Researcher: The target is a segment of BlaR1, the beta-lactamase regulatory sensor-transducer from Bacillales: MIKKNEKYELYGKTGTGIVNGKYNNGWFVGYVITNHDKYYFATHLSDGNPSGKNAELISEKILKEMGVLNGQ

The starting antibody Fv has a heavy chain (HC) and a light chain (LC), each numbered sequentially: VH: DVQLVESGGGLVQPGGSRKLSCAASGFTFSDYRMHWVRQAPEKGLEWVAYIGIGGTNKYYADTVKGRFTISRDNPKNTLFLQMTSLRSEDTAMYYCARENFDEDVMALFMDVWGAGTTVTVSS VL: DIQLTQSPASLAVSLGQRVTISCRASESVTIFGMLVLQWYQQKPGQPPKLLIYAASNLHSGVPARFSGSGSGTDFSLNIHPVEEDDIAMYFCQQNFKYPYTFGGGTKLEIK

Structure prediction before any mutation:
Amino acid sequence: MIKKNEKYELYGKTGTGIVNGKYNNGWFVGYVITNHDKYYFATHLSDGNPSGKNAELISEKILKEMGVLNGQ
Amino acid sequence: DVQLVESGGGLVQPGGSRKLSCAASGFTFSDYRMHWVRQAPEKGLEWVAYIGIGGTNKYYADTVKGRFTISRDNPKNTLFLQMTSLRSEDTAMYYCARENFDEDVMALFMDVWGAGTTVTVSS
Amino acid sequence: DIQLTQSPASLAVSLGQRVTISCRASESVTIFGMLVLQWYQQKPGQPPKLLIYAASNLHSGVPARFSGSGSGTDFSLNIHPVEEDDIAMYFCQQNFKYPYTFGGGTKLEIK
Repeated sequence: MIKKNEKYELYGKTGTGIVNGKYNNGWFVGYVITNHDKYYFATHLSDGNPSGKNAELISEKILKEMGVLNGQ
Repeated sequence: DVQLVESGGGLVQPGGSRKLSCAASGFTFSDYRMHWVRQAPEKGLEWVAYIGIGGTNKYYADTVKGRFTISRDNPKNTLFLQMTSLRSEDTAMYYCARENFDEDVMALFMDVWGAGTTVTVSS
Repeated sequence: DIQLTQSPASLAVSLGQRVTISCRASESVTIFGMLVLQWYQQKPGQPPKLLIYAASNLHSGVPARFSGSGSGTDFSLNIHPVEEDDIAMYFCQQNFKYPYTFGGGTKLEIK
């Protein structure tokens, strides 16, 4: 998965573990490139609604709150 | 055919300026990060700068920071390197390179290179 | 900055032999299973050409006699069997963090 714009370039991939027809864990691993640096991350979910998609969404929210996705 | 062609090199005095161009063809230029890499005569490779797809994400090697400016004109499929305050240490073959991505292994790599253009800084 | 030290600086081998070129990084270029090291070939008078990315993945069109291995700080490029067309300089490169850096190069000759 790739998301690119004027401020950042996010590269990542997801995985979802399913046990007994239910999401059991989710992960999102990757890096984001900005003017300042290349930031590596890994997010793992095992509770709540632990899908790879939710791991991706949470990772992006955290990166935004840290200011990484603002081109900073 | 995917191709990169550099131009704008030549002889320049110390303290002078020079603008290099890199013409891209055979691919959607605006989708790719681009790099400048240089090689002094009979020396190794030195990464100079990169530029993101939108032209605002830029990063420079410390050896050129403040003197060189990387830019791109996506409608014209052209990458640029504006060089100022040139020194003898900047004498090199300058290559432009396209960066590509393999999602399976999460890798970035420079898969297409131009033939280079030579800048010689001499008094 | 991450320094890449290649060895040997040069070597000469007979056609058909095995060559191993070493690249040692001053710090790990592996994170979360991602191997952030490439190999390039540069023949005389030509630009660099990508051979291997992410330590061991052959770029499209590269012959299977080239292979790469390693992780962390120690990486190798293997050529077996060596052919006349392999006379070149070989460079490792990391893009784990800025600035991107290259090894000093290894010159391969056929004796």

How does it sit?

Modeller: It lies across the target's strands and neighbouring loops. HC Arg33 forms a salt bridge with target Glu9, while HC CDR-H3 covers target Tyr11 and Tyr31. LC Ile31, Phe32 and Phe96 gather around target Tyr40. Every structure and every effect on binding here is a computer prediction, not a measurement.

Researcher: What does LC tyrosine 98 to glutamine do?

Modeller: It is predicted to be beneficial and carries forward. Both side chains rest against target Asp37 from CDR-L3, while HC Tyr50 loses a hydrogen bond to target Thr34. A flexible amide may suit this polar loop, but the contacts don't explain the gain.

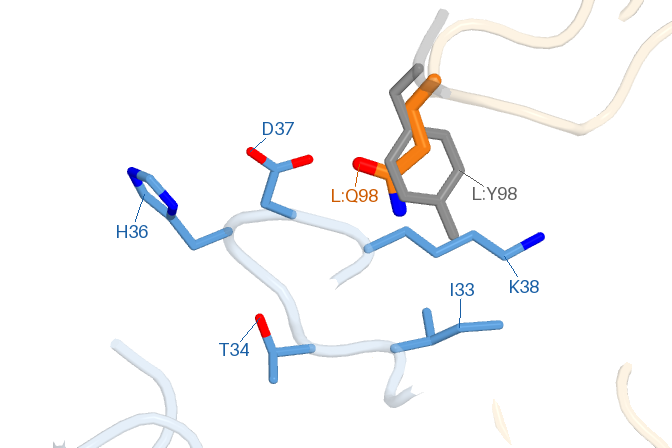
LC tyrosine 98 to glutamine near target Asp37 and Lys38, with the old side chain gray, the new one orange and target residues blue. Only one of the repeated predictions is pictured each time, with dashes for its possible hydrogen bonds; some don't hold up in repeat predictions, and the text doesn't count them.

Researcher: And HC alanine 107 to phenylalanine?

Modeller: That is a large predicted loss. The alanine, in CDR-H3, only grazes target Tyr31, and the variant has no reliable placement on the target. There may be no room for a rigid ring.

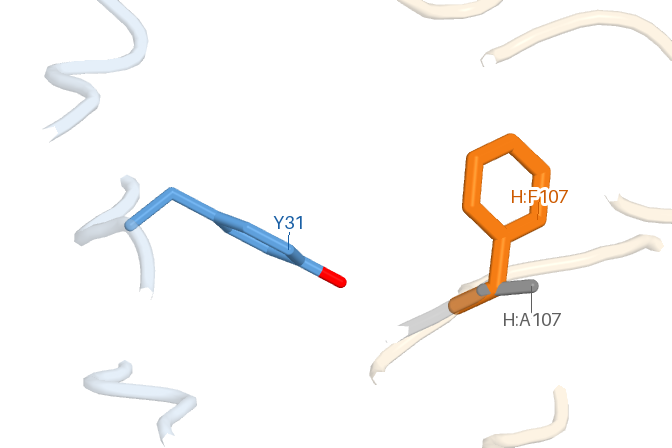
HC alanine 107 to phenylalanine, with target Tyr31.

Researcher: What about LC asparagine 95 to aspartate?

Modeller: It is predicted to be neutral, so the asparagine stays. This CDR-L3 position keeps its backbone hydrogen bond to target Lys38 and adds a salt bridge to it. However, HC Thr56 and Lys58 lose their bonds to target Asn35, possibly offsetting the new charge pair.

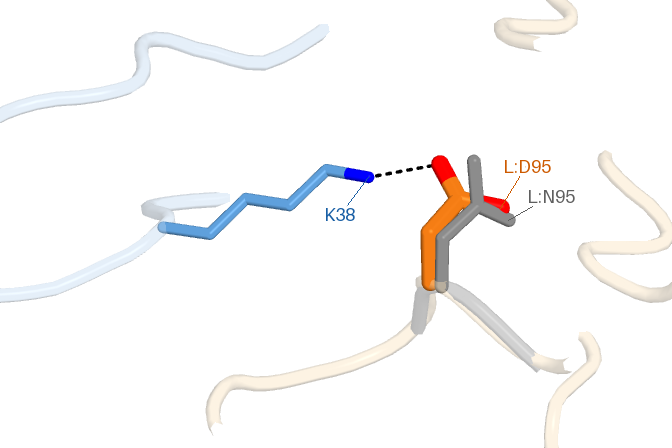
LC asparagine 95 to aspartate, with target Lys38.

Researcher: How does LC valine 36 to phenylalanine fare?

Modeller: No real change is predicted, and it isn't kept. The CDR-L1 valine hardly reaches target Lys38 and Tyr40, whereas the ring packs against target Tyr31 and Tyr40. More contact does not automatically improve a design.

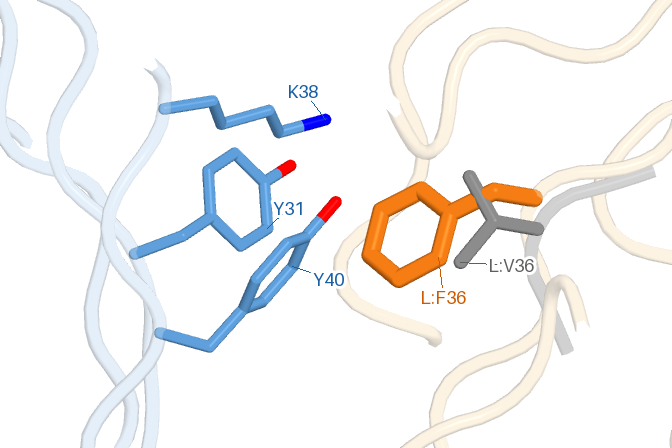
LC valine 36 to phenylalanine, with target Tyr31, Lys38 and Tyr40.

Researcher: Suppose that mutation comes with HC tyrosine 50 to phenylalanine, threonine 56 to glycine and phenylalanine 101 to tyrosine?

Modeller: Together they give a predicted gain, and all four join the best design so far. HC positions 50 and 101 keep their packing, on target Ile33 and on target Ile2 and Tyr11 respectively. LC Phe36 again meets both tyrosines. HC Gly56 bonds to target Glu6 through its backbone but lets go of Asn35, while HC Asn57 gains contacts with target Glu6, Lys7 and Glu9. Glycine may let CDR-H2 settle differently, though no single mutation can take the credit.

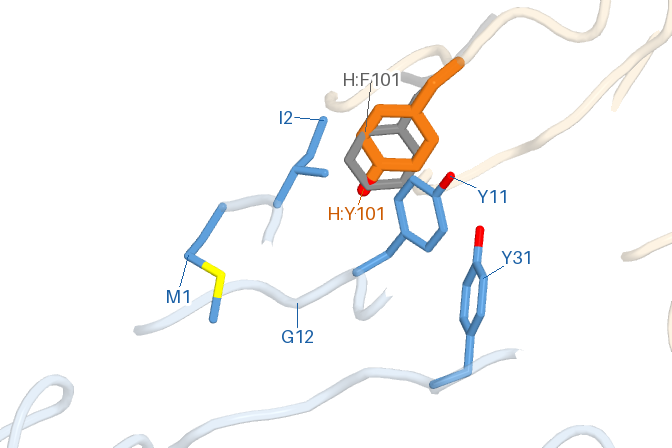
HC phenylalanine 101 to tyrosine, with target Ile2, Tyr11 and Tyr31.

Researcher: What happens with HC aspartate 31 to glutamate, isoleucine 53 to tyrosine, tyrosine 101 to methionine and leucine 108 to tryptophan?

Modeller: The set is predicted to be strongly deleterious. Beforehand, HC Asp31 and Ile53 meet target Lys4, and HC Tyr101 and Leu108 flank target Tyr11. Afterwards, no dependable pose emerges. Crowding by the new rings is plausible, but the effects can't be separated.

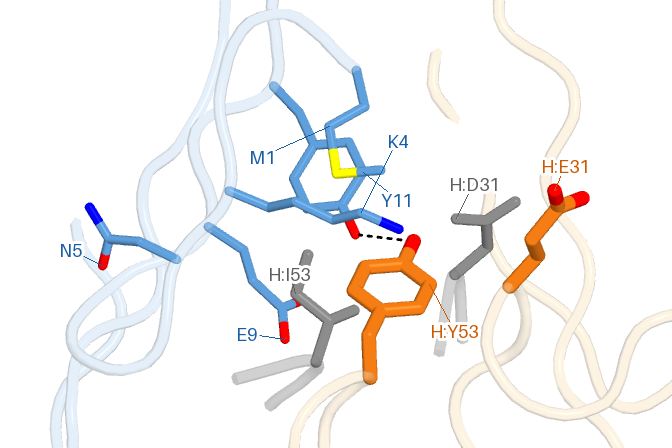
HC isoleucine 53 to tyrosine and aspartate 31 to glutamate, with target Lys4, Glu9 and Tyr11.

Researcher: And LC phenylalanine 32 to tryptophan?

Modeller: The prediction is neutral, so phenylalanine remains. From CDR-L1 it covers target Val29, Tyr40, Phe41 and Ala42, and tryptophan keeps all but Val29. Either ring seems to suit this hydrophobic patch.

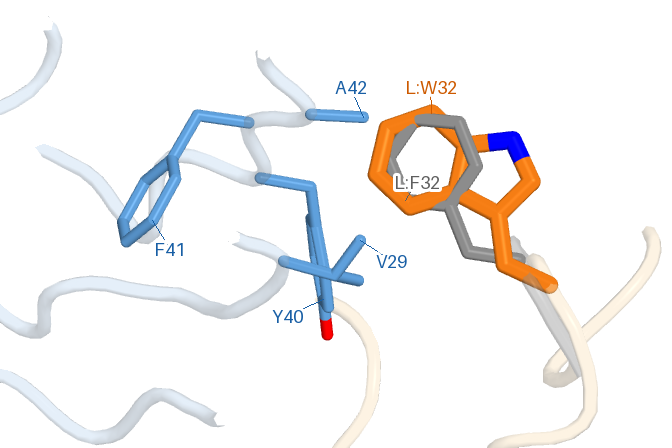
LC phenylalanine 32 to tryptophan, with target Val29, Tyr40, Phe41 and Ala42.

Researcher: What about HC isoleucine 53 to alanine?

Modeller: This round brings a predicted gain, and the alanine is kept. It gives up packing on target Lys4 but retains the backbone hydrogen bond to Glu9. HC Asn57 trades several contacts for a hydrogen bond to target Asn35, which HC Gly56 and Lys58 now bond to as well. The smaller side chain may let CDR-H2 fit that loop better.

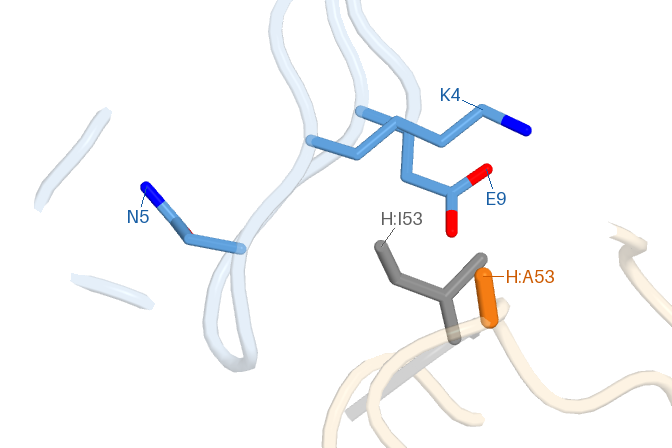
HC isoleucine 53 to alanine, with target Lys4, Asn5 and Glu9.

Researcher: Does LC leucine 35 to lysine matter?

Modeller: It is predicted to be neutral and is left out. Although the position is in CDR-L1, neither side chain makes lasting contact with the target.

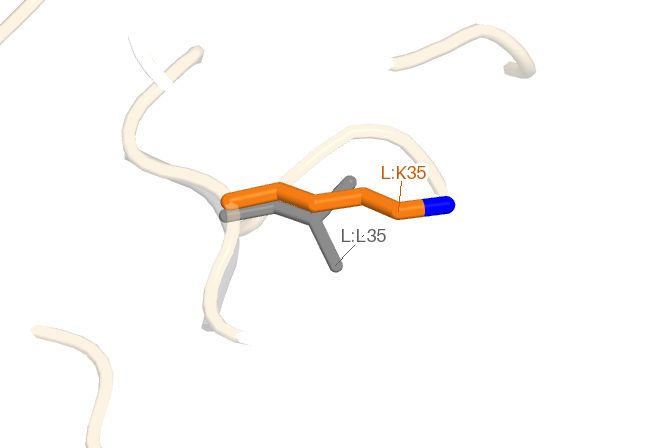
LC leucine 35 to lysine, with no target residue close enough to draw.

Researcher: And LC histidine 59 to alanine?

Modeller: The predicted binding is essentially unchanged, so histidine stays. This CDR-L2 position has no consistent target contact before or after.

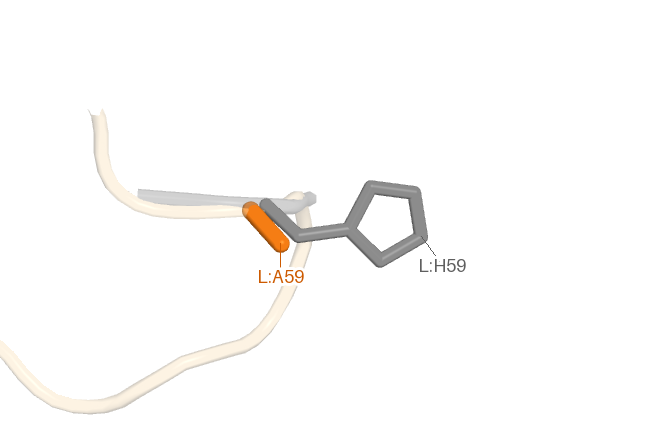
LC histidine 59 to alanine, with no target residue within drawing range.

Researcher: What does HC methionine 106 to arginine do?

Modeller: It is predicted to be deleterious. The CDR-H3 methionine lies against target Gly12, Lys13 and Tyr31. Arginine keeps the backbone hydrogen bond to Tyr31 but shifts its packing from that residue to Val29. HC Asp104 also swaps its backbone bond to target Lys13 for a salt bridge. A positive charge probably sits poorly on a largely nonpolar surface beside a lysine.

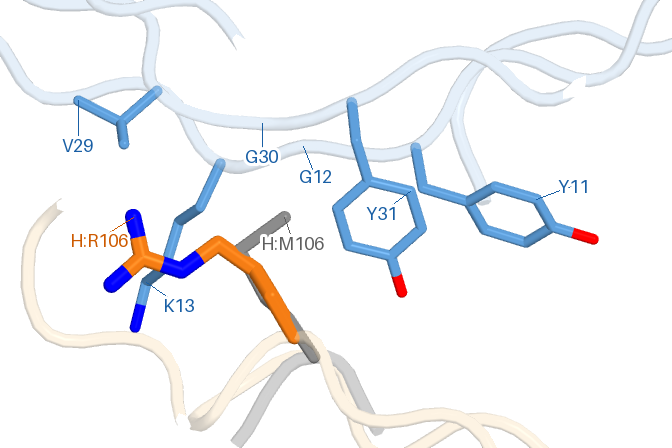
HC methionine 106 to arginine, with target Gly12, Lys13, Val29 and Tyr31.

Researcher: How about LC phenylalanine 32 to glutamate?

Modeller: A large loss is predicted. The ring's packing on target Val29 and Tyr40 through Ala42 disappears, with no stable replacement, and HC Met106 stops packing on target Tyr31. Since tryptophan is tolerated, the patch appears to need hydrophobic cover, which a carboxylate can't supply.

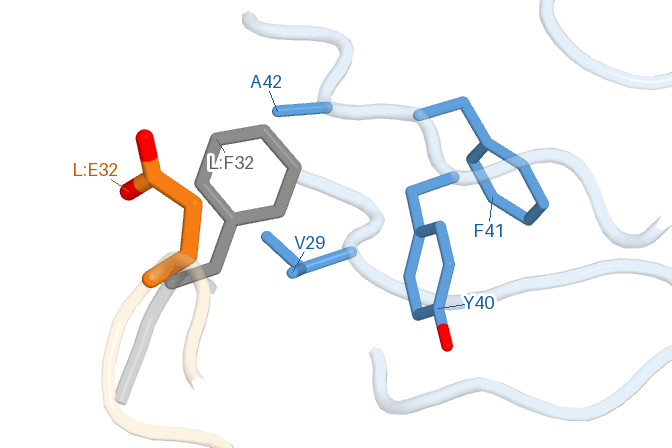
LC phenylalanine 32 to glutamate, with target Val29, Tyr40, Phe41 and Ala42.

Researcher: What if HC arginine 33, asparagine 57 and alanine 107 each go to aspartate, with LC phenylalanine 96 to tryptophan?

Modeller: That combination is predicted to be severely deleterious, leaving no trustworthy pose. It replaces the salt-bridge partner of target Glu9, the asparagine bonded to target Glu6 and Ile33 through Asn35, the alanine beside target Tyr31 and a ring on target Tyr40. Acids near the target's glutamates could be repelled, but no mutation is isolated.

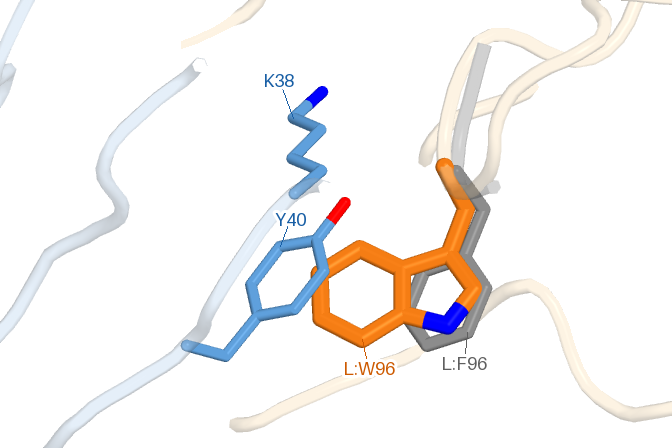
LC phenylalanine 96 to tryptophan, laid onto the earlier design's pose, with target Lys38 and Tyr40.

Researcher: And HC alanine 53 to valine and tyrosine 101 to phenylalanine, with LC phenylalanine 32 to asparagine and methionine 34 to isoleucine?

Modeller: The result is a heavy predicted loss. LC Asn32 merely brushes target Phe41 and Ala42, and LC position 34 loses target Tyr31. HC Val53 restores packing on target Lys4, while CDR-H2's bonds to target Asn35 vanish. HC Phe101 packs as the tyrosine does. Losing the LC ring fits the glutamate result, though the blame may be shared.

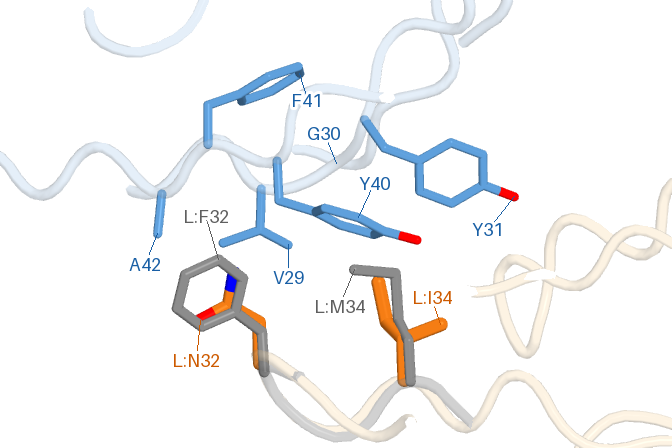
LC phenylalanine 32 to asparagine and methionine 34 to isoleucine, with target Val29, Tyr31 and Tyr40 through Ala42.

Researcher: What about HC alanine 107 to methionine?

Modeller: It comes out neutral in the prediction and isn't adopted. Like alanine, it scarcely touches target Tyr31, and HC Met106 loses its packing there. A flexible chain can perhaps bend aside where phenylalanine cannot.

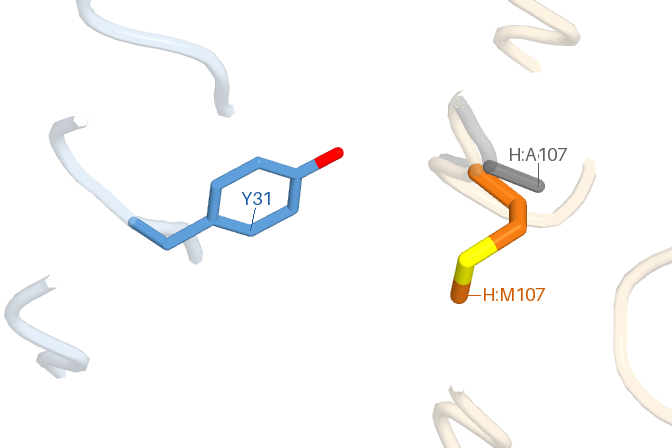
HC alanine 107 to methionine, with target Tyr31.

Researcher: Which design is best overall?

Modeller: The one from round eight, with HC Phe50, Ala53, Gly56 and Tyr101 and LC Phe36 and Gln98. It is a large predicted gain over the start, with moderate confidence in the modelled interface.

Its sequence is: VH: DVQLVESGGGLVQPGGSRKLSCAASGFTFSDYRMHWVRQAPEKGLEWVAFIGAGGGNKYYADTVKGRFTISRDNPKNTLFLQMTSLRSEDTAMYYCARENYDEDVMALFMDVWGAGTTVTVSS VL: DIQLTQSPASLAVSLGQRVTISCRASESVTIFGMLFLQWYQQKPGQPPKLLIYAASNLHSGVPARFSGSGSGTDFSLNIHPVEEDDIAMYFCQQNFKQPYTFGGGTKLEIK

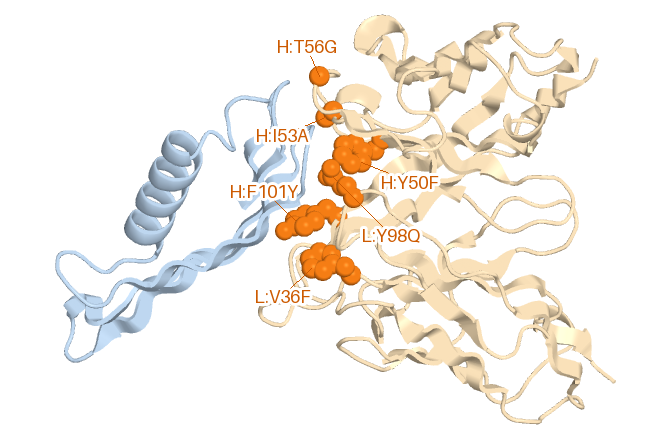
The whole final complex, with the target pale blue, the binder pale orange and side chains that differ from the start as orange spheres.

Researcher: So what does this target want?

Modeller: The predictions favor an aromatic ring at LC 32 over target Val29 and Tyr40 through Ala42, and uncharged methionine at HC 106 beside target Lys13 and Tyr31. They also favor a small residue at HC 53, with CDR-H2 hydrogen-bonded to target Asn35, and glutamine over tyrosine at LC 98.

The best design also relies on HC Arg33 pairing with target Glu9, HC Tyr101 and Leu108 covering target Tyr11, and LC Phe96 resting on target Tyr40, though none is varied alone. The predictions argue against an acidic or small polar residue at LC 32, arginine at HC 106 and a rigid ring at HC 107.